# Designing a nanobody against bacterial ribosomal protein bS16

Target, small ribosomal subunit protein bS16: MLVKIRLMRIGSKKNPFYRIVATDSRSPRDGKFLEILGHYDPRKKPHHVEINTDRVKDWISKGAQPTVRVGRLISELN

Starting nanobody binder, numbered sequentially: QVQLVETGGGLVQPGGSLRLSCAASGFTIDDYFFGWARQVPGKGLEWVSYILFKNLEIYQDSVKGRFTISRDNAKSTVYLQMNSLKPEDTAVYYCATKQEGEDDDDDKESWGQGTQVTVSS

Computed backbone of the complex, before any changes:
């Protein structure tokens, strides 16, 4: 099972808010997720990012691949 | 056009070392997400290591401590230093980069053609 760490929009196009989730890479965009790893609120200034770094590291160590946007958010916390 | 060319593969004995290079052209690599993946014979593709923005290095557990990913922006080249090689490291190694698409699940991937690494006595 290939796992992706990606953003899942839970707001609207005009008012976006995101969960950071681990998902099966074969699942549809709006399909089930394996674990919620954090939140990303781009509406705030500065943007609010909350990431469970221990869980993210664990998934990545098992071969999970972050998307570019998630990778950038992860890099900002270091 | 993003182009990636891997070099540095070959035949090596167990315990040996190889350094893979991934020459990138058609873009500036300092803002890009880079990774190394490998295709083990008869098995699927697996990610080995990433170098993320700000040079954050991430490794799969099976290679941690033995492999080192690095980037030289002046040469537009990403490296994978592989030490203490084992027969199970035998694979075609691919360099890949990802660019942000319009949506988060719409990342655009560019892949090299791969370089063979064979660890055998």
């Amino acid at each position: 099972m290939l796992v992706k760490i990606r953003l899942m929009r839970i707001g609207s196009k005009k008012n976006p808010f995101y969960r950071i989730v681990a998902t099966d890479s074969r699942s549809p965009r709006d399909g089930k997720f394996l674990e919620i790893l954090g939140h990303y609120d781009p509406r705030k200034k500065p943007h609010h990012v909350e990431i469970n770094t221990d869980r993210v590291k664990d998934w990545i160590s098992k071969g999970a691949q972050p998307t570019v946007r998630v990778g950038r958010l992860i890099s900002e916390l270091n | 056009q993003v182009q990636l060319v891997e070099t540095g593969g070959g035949l090596v004995q167990p315990g040996g070392s190889l350094r893979l290079s991934c020459a990138a052209s058609g873009f500036t690599i300092d803002d890009y997400f880079f990774g190394w993946a490998r295709q083990v014979p008869g098995k699927g593709l697996e990610w080995v290591s990433y170098i993320l923005f700000k040079n954050l290095e991430i490794y799969q557990d099976s290679v941690k401590g033995r492999f080192t990913i690095s980037r030289d922006n002046a040469k537009s080249t990403v490296y994978l230093q592989m030490n203490s090689l084992k027969p199970e490291d035998t694979a075609v190694y691919y360099c890949a980069t990802k660019q942000e698409g319009e949506d988060d699940d719409d990342d655009k991937e560019s892949w090299g053609q791969g370089t063979q690494v064979t660890v055998s006595s």

Every structure and binding effect described here is predicted by computation rather than measured.

## The CDR loops and the target's arginines

Problem: In the binder, Tyr32 makes no steady contact, Gln99 grazes target Val68, and Asp103 forms a salt bridge with target Arg29. What would you expect Y32R+Q99E+D103S to do to binding?

Solution: Strengthen it, by prediction, so this becomes the best design so far. Arg32 and Glu99 add no contacts, and Ser103 only brushes Arg29. That salt bridge seems dispensable, but the contacts do not explain the gain.

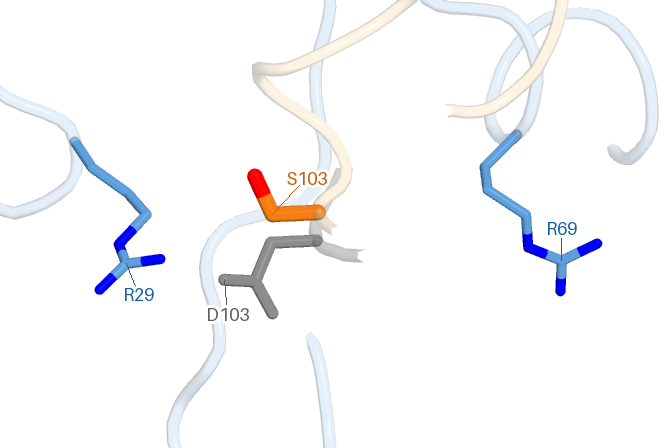
D103S near target Arg29 and Arg69, with the old side chain gray, the new one orange and target residues blue. Here and below, any dashes link polar atoms that lie close in one sampled model; the text goes by what most predictions agree on, which may be fewer bonds.

Problem: Binder Phe53 packs against target Val68, Gly71 and Arg72. Binder Asp104 hydrogen-bonds to target Thr67 and the Leu7 backbone, while binder Glu109 grazes target Gln65. Does F53Y+D104T+E109D strengthen the hold?

Solution: No, predicted binding weakens. Tyr53 leaves Val68 and Gly71, Thr104 loses both hydrogen bonds, and Asp109 has no steady contact. Any of these could contribute.

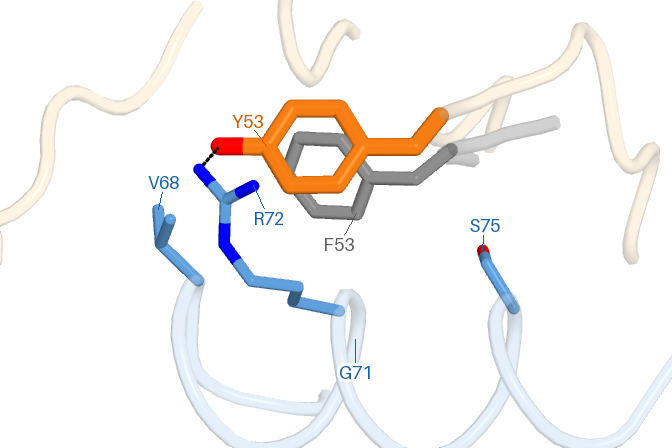
F53Y with target Val68, Gly71, Arg72 and Ser75.

Problem: F53Y alone adds a hydroxyl to the ring lying against target Val68, Gly71 and Arg72. This variant and the best design so far bind about equally: true or false?

Solution: False; the variant is predicted to bind worse. Tyr53 touches Arg72 and Ser75 but again leaves Val68 and Gly71, and binder Tyr50 loses target Ile60. The hydroxyl probably fits poorly against this nonpolar patch.

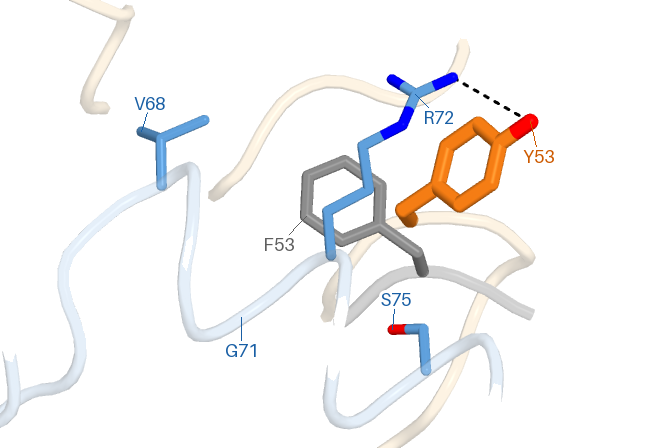
F53Y beside target Val68, Gly71, Arg72 and Ser75.

Problem: Binder Asp30, in CDR1, has no steady target contact. What should D30S do to binding, if anything?

Solution: It strengthens predicted binding and is carried forward. Ser30 makes no steady contact either, so the contacts offer no explanation.

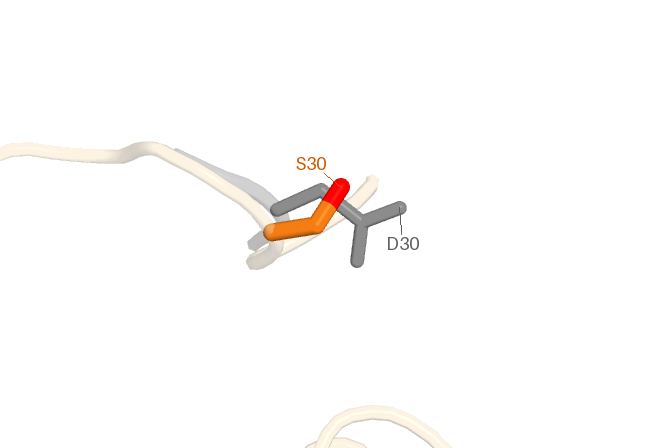
D30S, with no target residue close enough to draw.

## The surface from target Pro66 to Asn78

Problem: Binder Leu52 rests against target Ile74, while binder Asp31 and Tyr59 graze target Arg72 and Ser61, respectively. Does D31S+L52F+Y59W tighten binding?

Solution: No, modelled binding is far weaker. Ser31 and Trp59 make no steady contact, and Phe52 meets target Pro66 and Gly71 instead. Binder Phe33 loses Pro66 and binder Phe53 loses Val68, suggesting that the new ring crowds its neighbours.

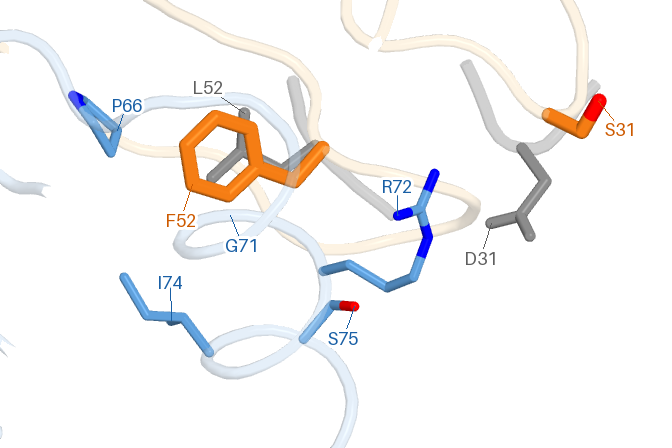
L52F and D31S with target Pro66, Gly71, Arg72, Ile74 and Ser75.

Problem: Binder Leu56 touches target Ile74 and Asn78. Binder Glu100 pairs with target Arg69, which binder Asp104 also contacts. True or false: L56F+E100V+D104K binds about as well as the best design so far?

Solution: False; it is predicted to bind worse. Phe56 adds target Ser75, but Val100 cannot form the salt bridge and Lys104 loses the hydrogen bonds to target Leu7 and Thr67. Removing two acids and adding a positive charge beside Arg69 probably hurts.

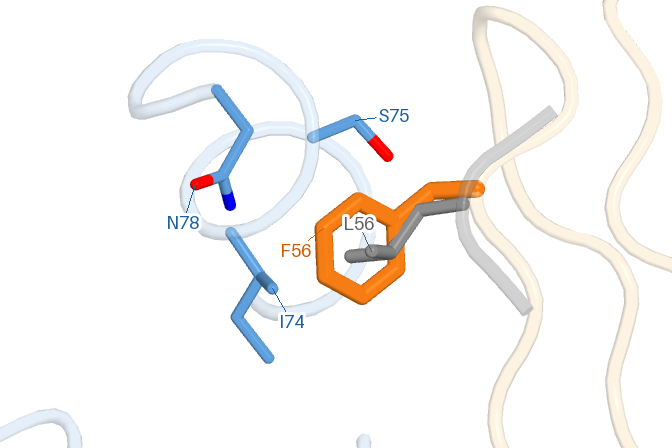
L56F with target Ile74, Ser75 and Asn78.

Problem: Binder Phe33 covers target Pro66 and Val68, binder Asp104 bonds to target Leu7 and Thr67, and binder Asp105 lies against target Arg29. What would you expect from F33A+D104T+D105G?

Solution: Much weaker predicted binding. Ala33 has no steady contact, Thr104 and Gly105 only skim the target, and binder Asp61 leaves target Ser61 and Lys62. Losing several anchors together probably shifts the whole binder.

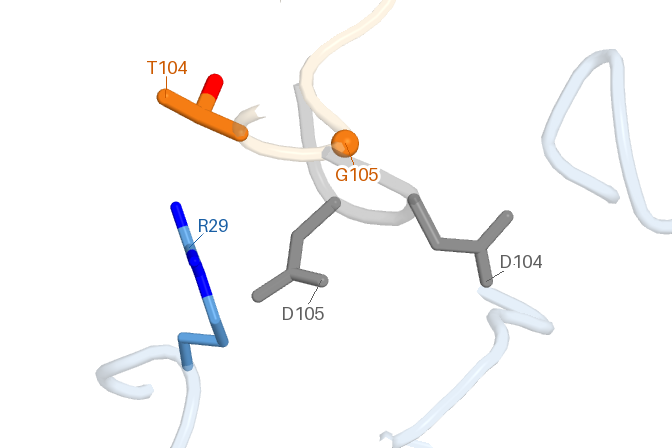
D104T and D105G near target Arg29, with the old binder laid onto the new pose.

Problem: Binder Glu109, in CDR3, only brushes target Gln65. Does E109I strengthen the hold?

Solution: No, computed binding weakens. Ile109 still only brushes Gln65. Binder Lys98 gains a hydrogen bond to Gln65 but leaves target Val68, and binder Tyr50 loses target Ile60, so the cost may be indirect.

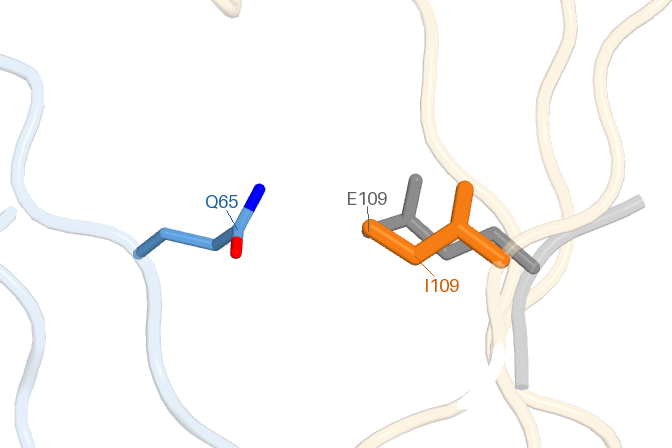
E109I beside target Gln65.

Problem: F33I replaces the binder ring covering target Pro66 and Val68. The variant and the best design so far bind about equally: true or false?

Solution: False; the prediction is weaker binding. Ile33 keeps Val68 but loses Pro66. In this setting, the smaller side chain seems to cover too little of the patch.

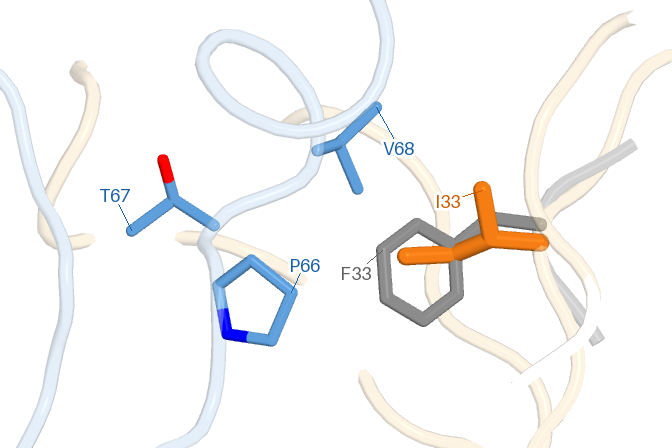
F33I with target Pro66, Thr67 and Val68.

Problem: Binder Phe33 and Phe53 both touch target Val68, and binder Asp104 bonds to target Leu7 and Thr67. What would you expect F33Y+F53P+D104E to do?

Solution: Predicted binding stays roughly level, and the edits are not kept. Tyr33 adds a hydrogen bond to the target Pro66 backbone. Glu104 keeps both bonds and gains a salt bridge with target Arg69. Pro53 loses the ring's packing but retains a backbone hydrogen bond to target Ser75. Gains and losses may cancel.

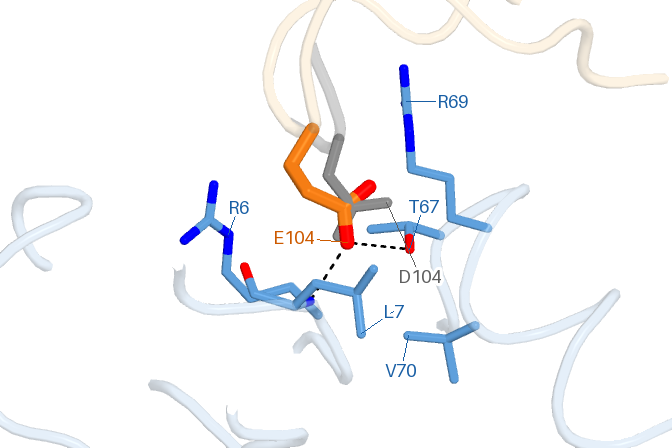
D104E with target Arg6, Leu7, Thr67, Arg69 and Val70.

Problem: Binder Leu52 touches target Ile74, binder Phe53 lies across target Val68, Gly71 and Arg72, and binder Asp107 hydrogen-bonds to the Val68 backbone. Does L52F+F53R+D107E strengthen binding?

Solution: No, it is predicted to be far weaker. Glu107 keeps the hydrogen bond, and Arg53 gains a salt bridge with target Glu76. However, Arg53 leaves Val68 and Gly71, and Phe52 again leaves Ile74. An exposed charge pair probably cannot repay that nonpolar packing.

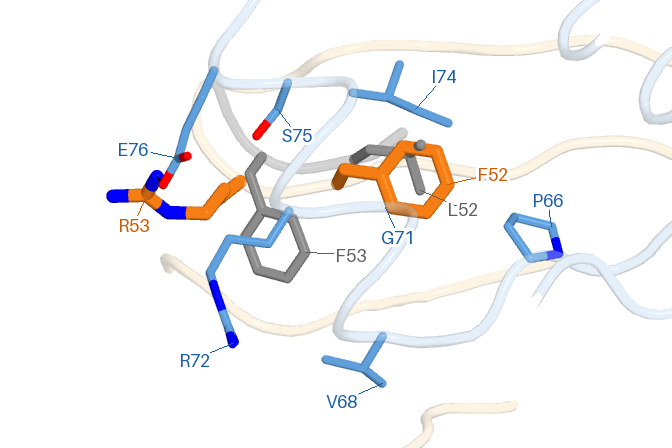
F53R and L52F with target Pro66, Val68, Gly71, Arg72, Ile74, Ser75 and Glu76.

Problem: L56A shortens the binder side chain resting on target Ile74 and Asn78. True or false: it binds about as well as the best design so far?

Solution: False; modelled binding is far worse. Ala56 loses Ile74 and only grazes target Ser75 and Asn78. This lone edit suggests that leucine's hydrophobic reach matters greatly.

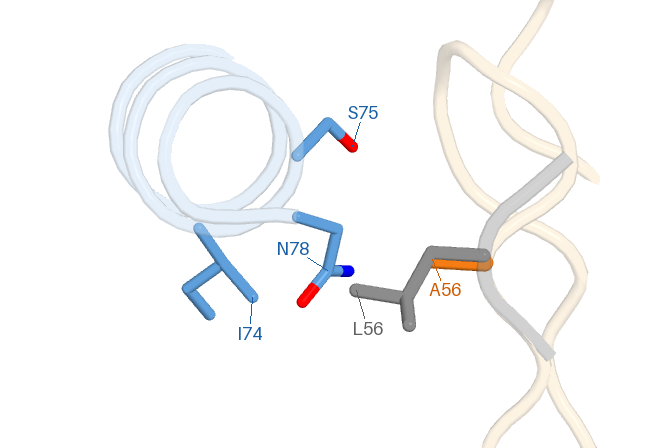
L56A with target Ile74, Ser75 and Asn78.

## CDR2, CDR3 and the target backbone

Problem: Binder Tyr50 touches target Ile60 and Pro66, binder Glu100 pairs with target Arg69, and binder Asp104 bonds to target Leu7 and Thr67. What should Y50F+E100D+D104I do to binding?

Solution: Weaken it, by prediction. Asp100 keeps the salt bridge, but Phe50 trades Ile60 for target Gln65. Ile104 touches target Tyr18 and Arg69 and loses both hydrogen bonds, a plausible cost since its side chain cannot make them.

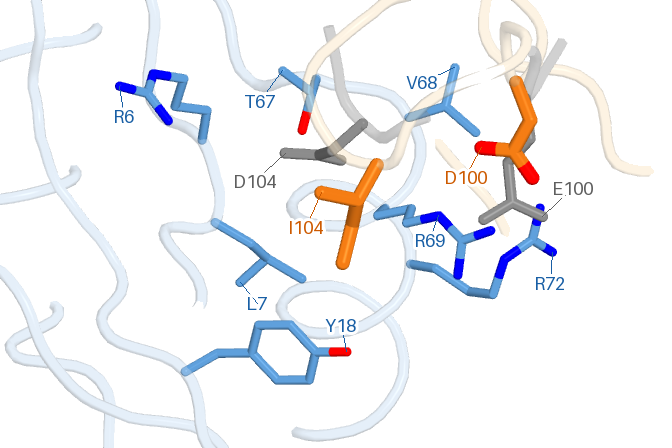
D104I and E100D with target Arg6, Leu7, Tyr18, Thr67, Val68, Arg69 and Arg72.

Problem: Binder Leu56 meets target Ile74 and Asn78, binder Tyr59 grazes target Ser61, and binder Asp107 bonds to the target Val68 backbone. Does L56Y+Y59L+D107S strengthen the hold?

Solution: No, predicted binding falls sharply. Tyr56 keeps its packing and adds a hydrogen bond to target Lys57, while Leu59 still grazes Ser61. Ser107 loses its backbone partner, and binder Asp104 loses its bond to target Leu7. A loosened CDR3 is a likely cause.

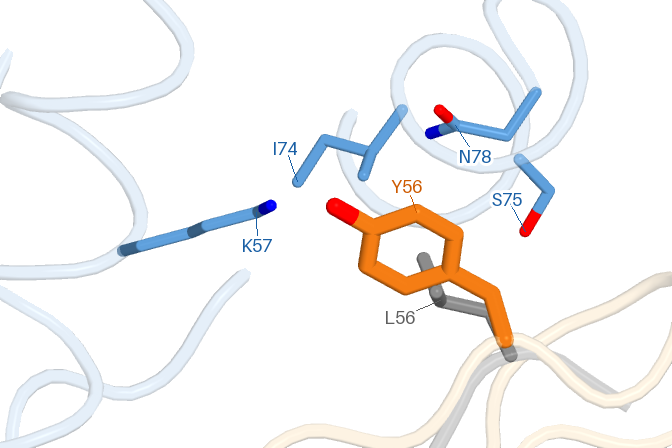
L56Y with target Lys57, Ile74, Ser75 and Asn78.

Problem: Binder Phe33 covers target Pro66 and Val68. Binder Lys98 touches Val68 and hydrogen-bonds to the Pro66 backbone, and binder Glu109 brushes target Gln65. F33I+K98L+E109I and the best design so far bind about equally: true or false?

Solution: False; the variant is predicted to bind better and is kept. Ile33 and Leu98 both pack against Val68, Ile109 brushes Gln65, and binder Asp104 gains target Arg6. F33I and E109I each lowered predicted binding alone, so context matters. The three nonpolar side chains may fit well together, though K98L is never tried alone.

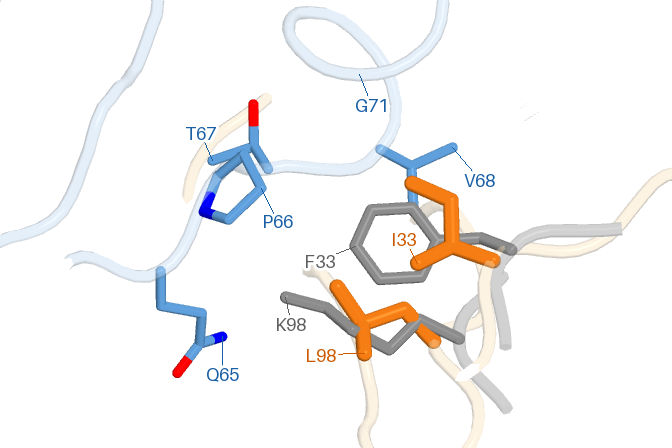
K98L and F33I with target Gln65, Pro66, Thr67, Val68 and Gly71.

Problem: Binder Leu52 touches target Ile74, binder Glu100 now pairs with target Arg69 and Arg72, and binder Asp107 bonds to the target Val68 backbone. What would you expect from L52N+E100S+D107F?

Solution: Far weaker predicted binding. The complex is too uncertain for new contacts to be read. Removing a hydrophobic contact and two acidic anchors at once may simply be too much.

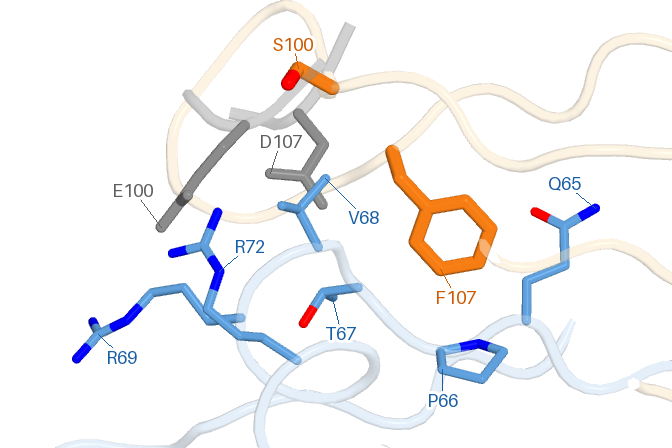
D107F and E100S with target Gln65, Pro66, Thr67, Val68, Arg69 and Arg72.

## What bS16 wants from a binder

The best design overall carries D30S+Y32R+F33I+K98L+Q99E+D103S+E109I. It is predicted to bind far better than the start, with moderate confidence in the modelled interface.

Its sequence: QVQLVETGGGLVQPGGSLRLSCAASGFTISDRIFGWARQVPGKGLEWVSYILFKNLEIYQDSVKGRFTISRDNAKSTVYLQMNSLKPEDTAVYYCATLEEGESDDDDKISWGQGTQVTVSS

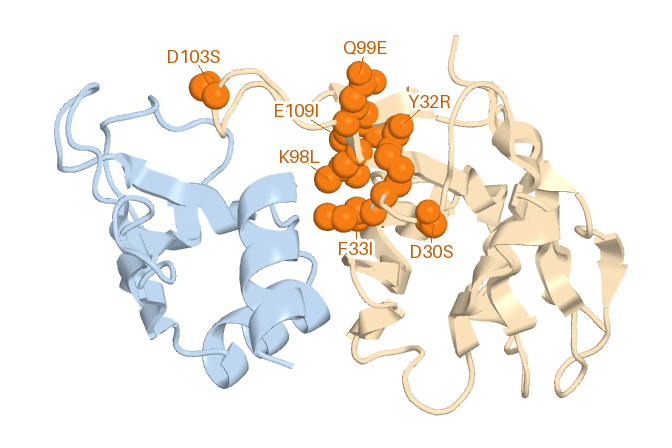
The final complex, with the target pale blue, the binder pale orange and side chains that differ from the start as orange spheres.

The predictions favor nonpolar cover from target Val68 to Ile74. Binder Phe53 and Leu56 have the clearest support from single edits. Alongside them, Leu52 meets target Ile74, and Tyr50 and Ile58 meet target Ile60. Ile33 suits target Val68 when accompanied by Leu98 and Ile109.

They also favor acidic CDR3 side chains, although this evidence comes from combined edits. Binder Glu100 pairs with target Arg69 and Arg72, Asp or Glu at binder position 104 bonds to target Leu7 and Thr67, and binder Asp107 holds the target Val68 backbone. Not every acid is needed, since serine serves at binder positions 30 and 103.

The predictions argue against alanine at binder position 56 and tyrosine at 53 and, less directly, against phenylalanine at 52 or removing the acids at 100, 104 and 107.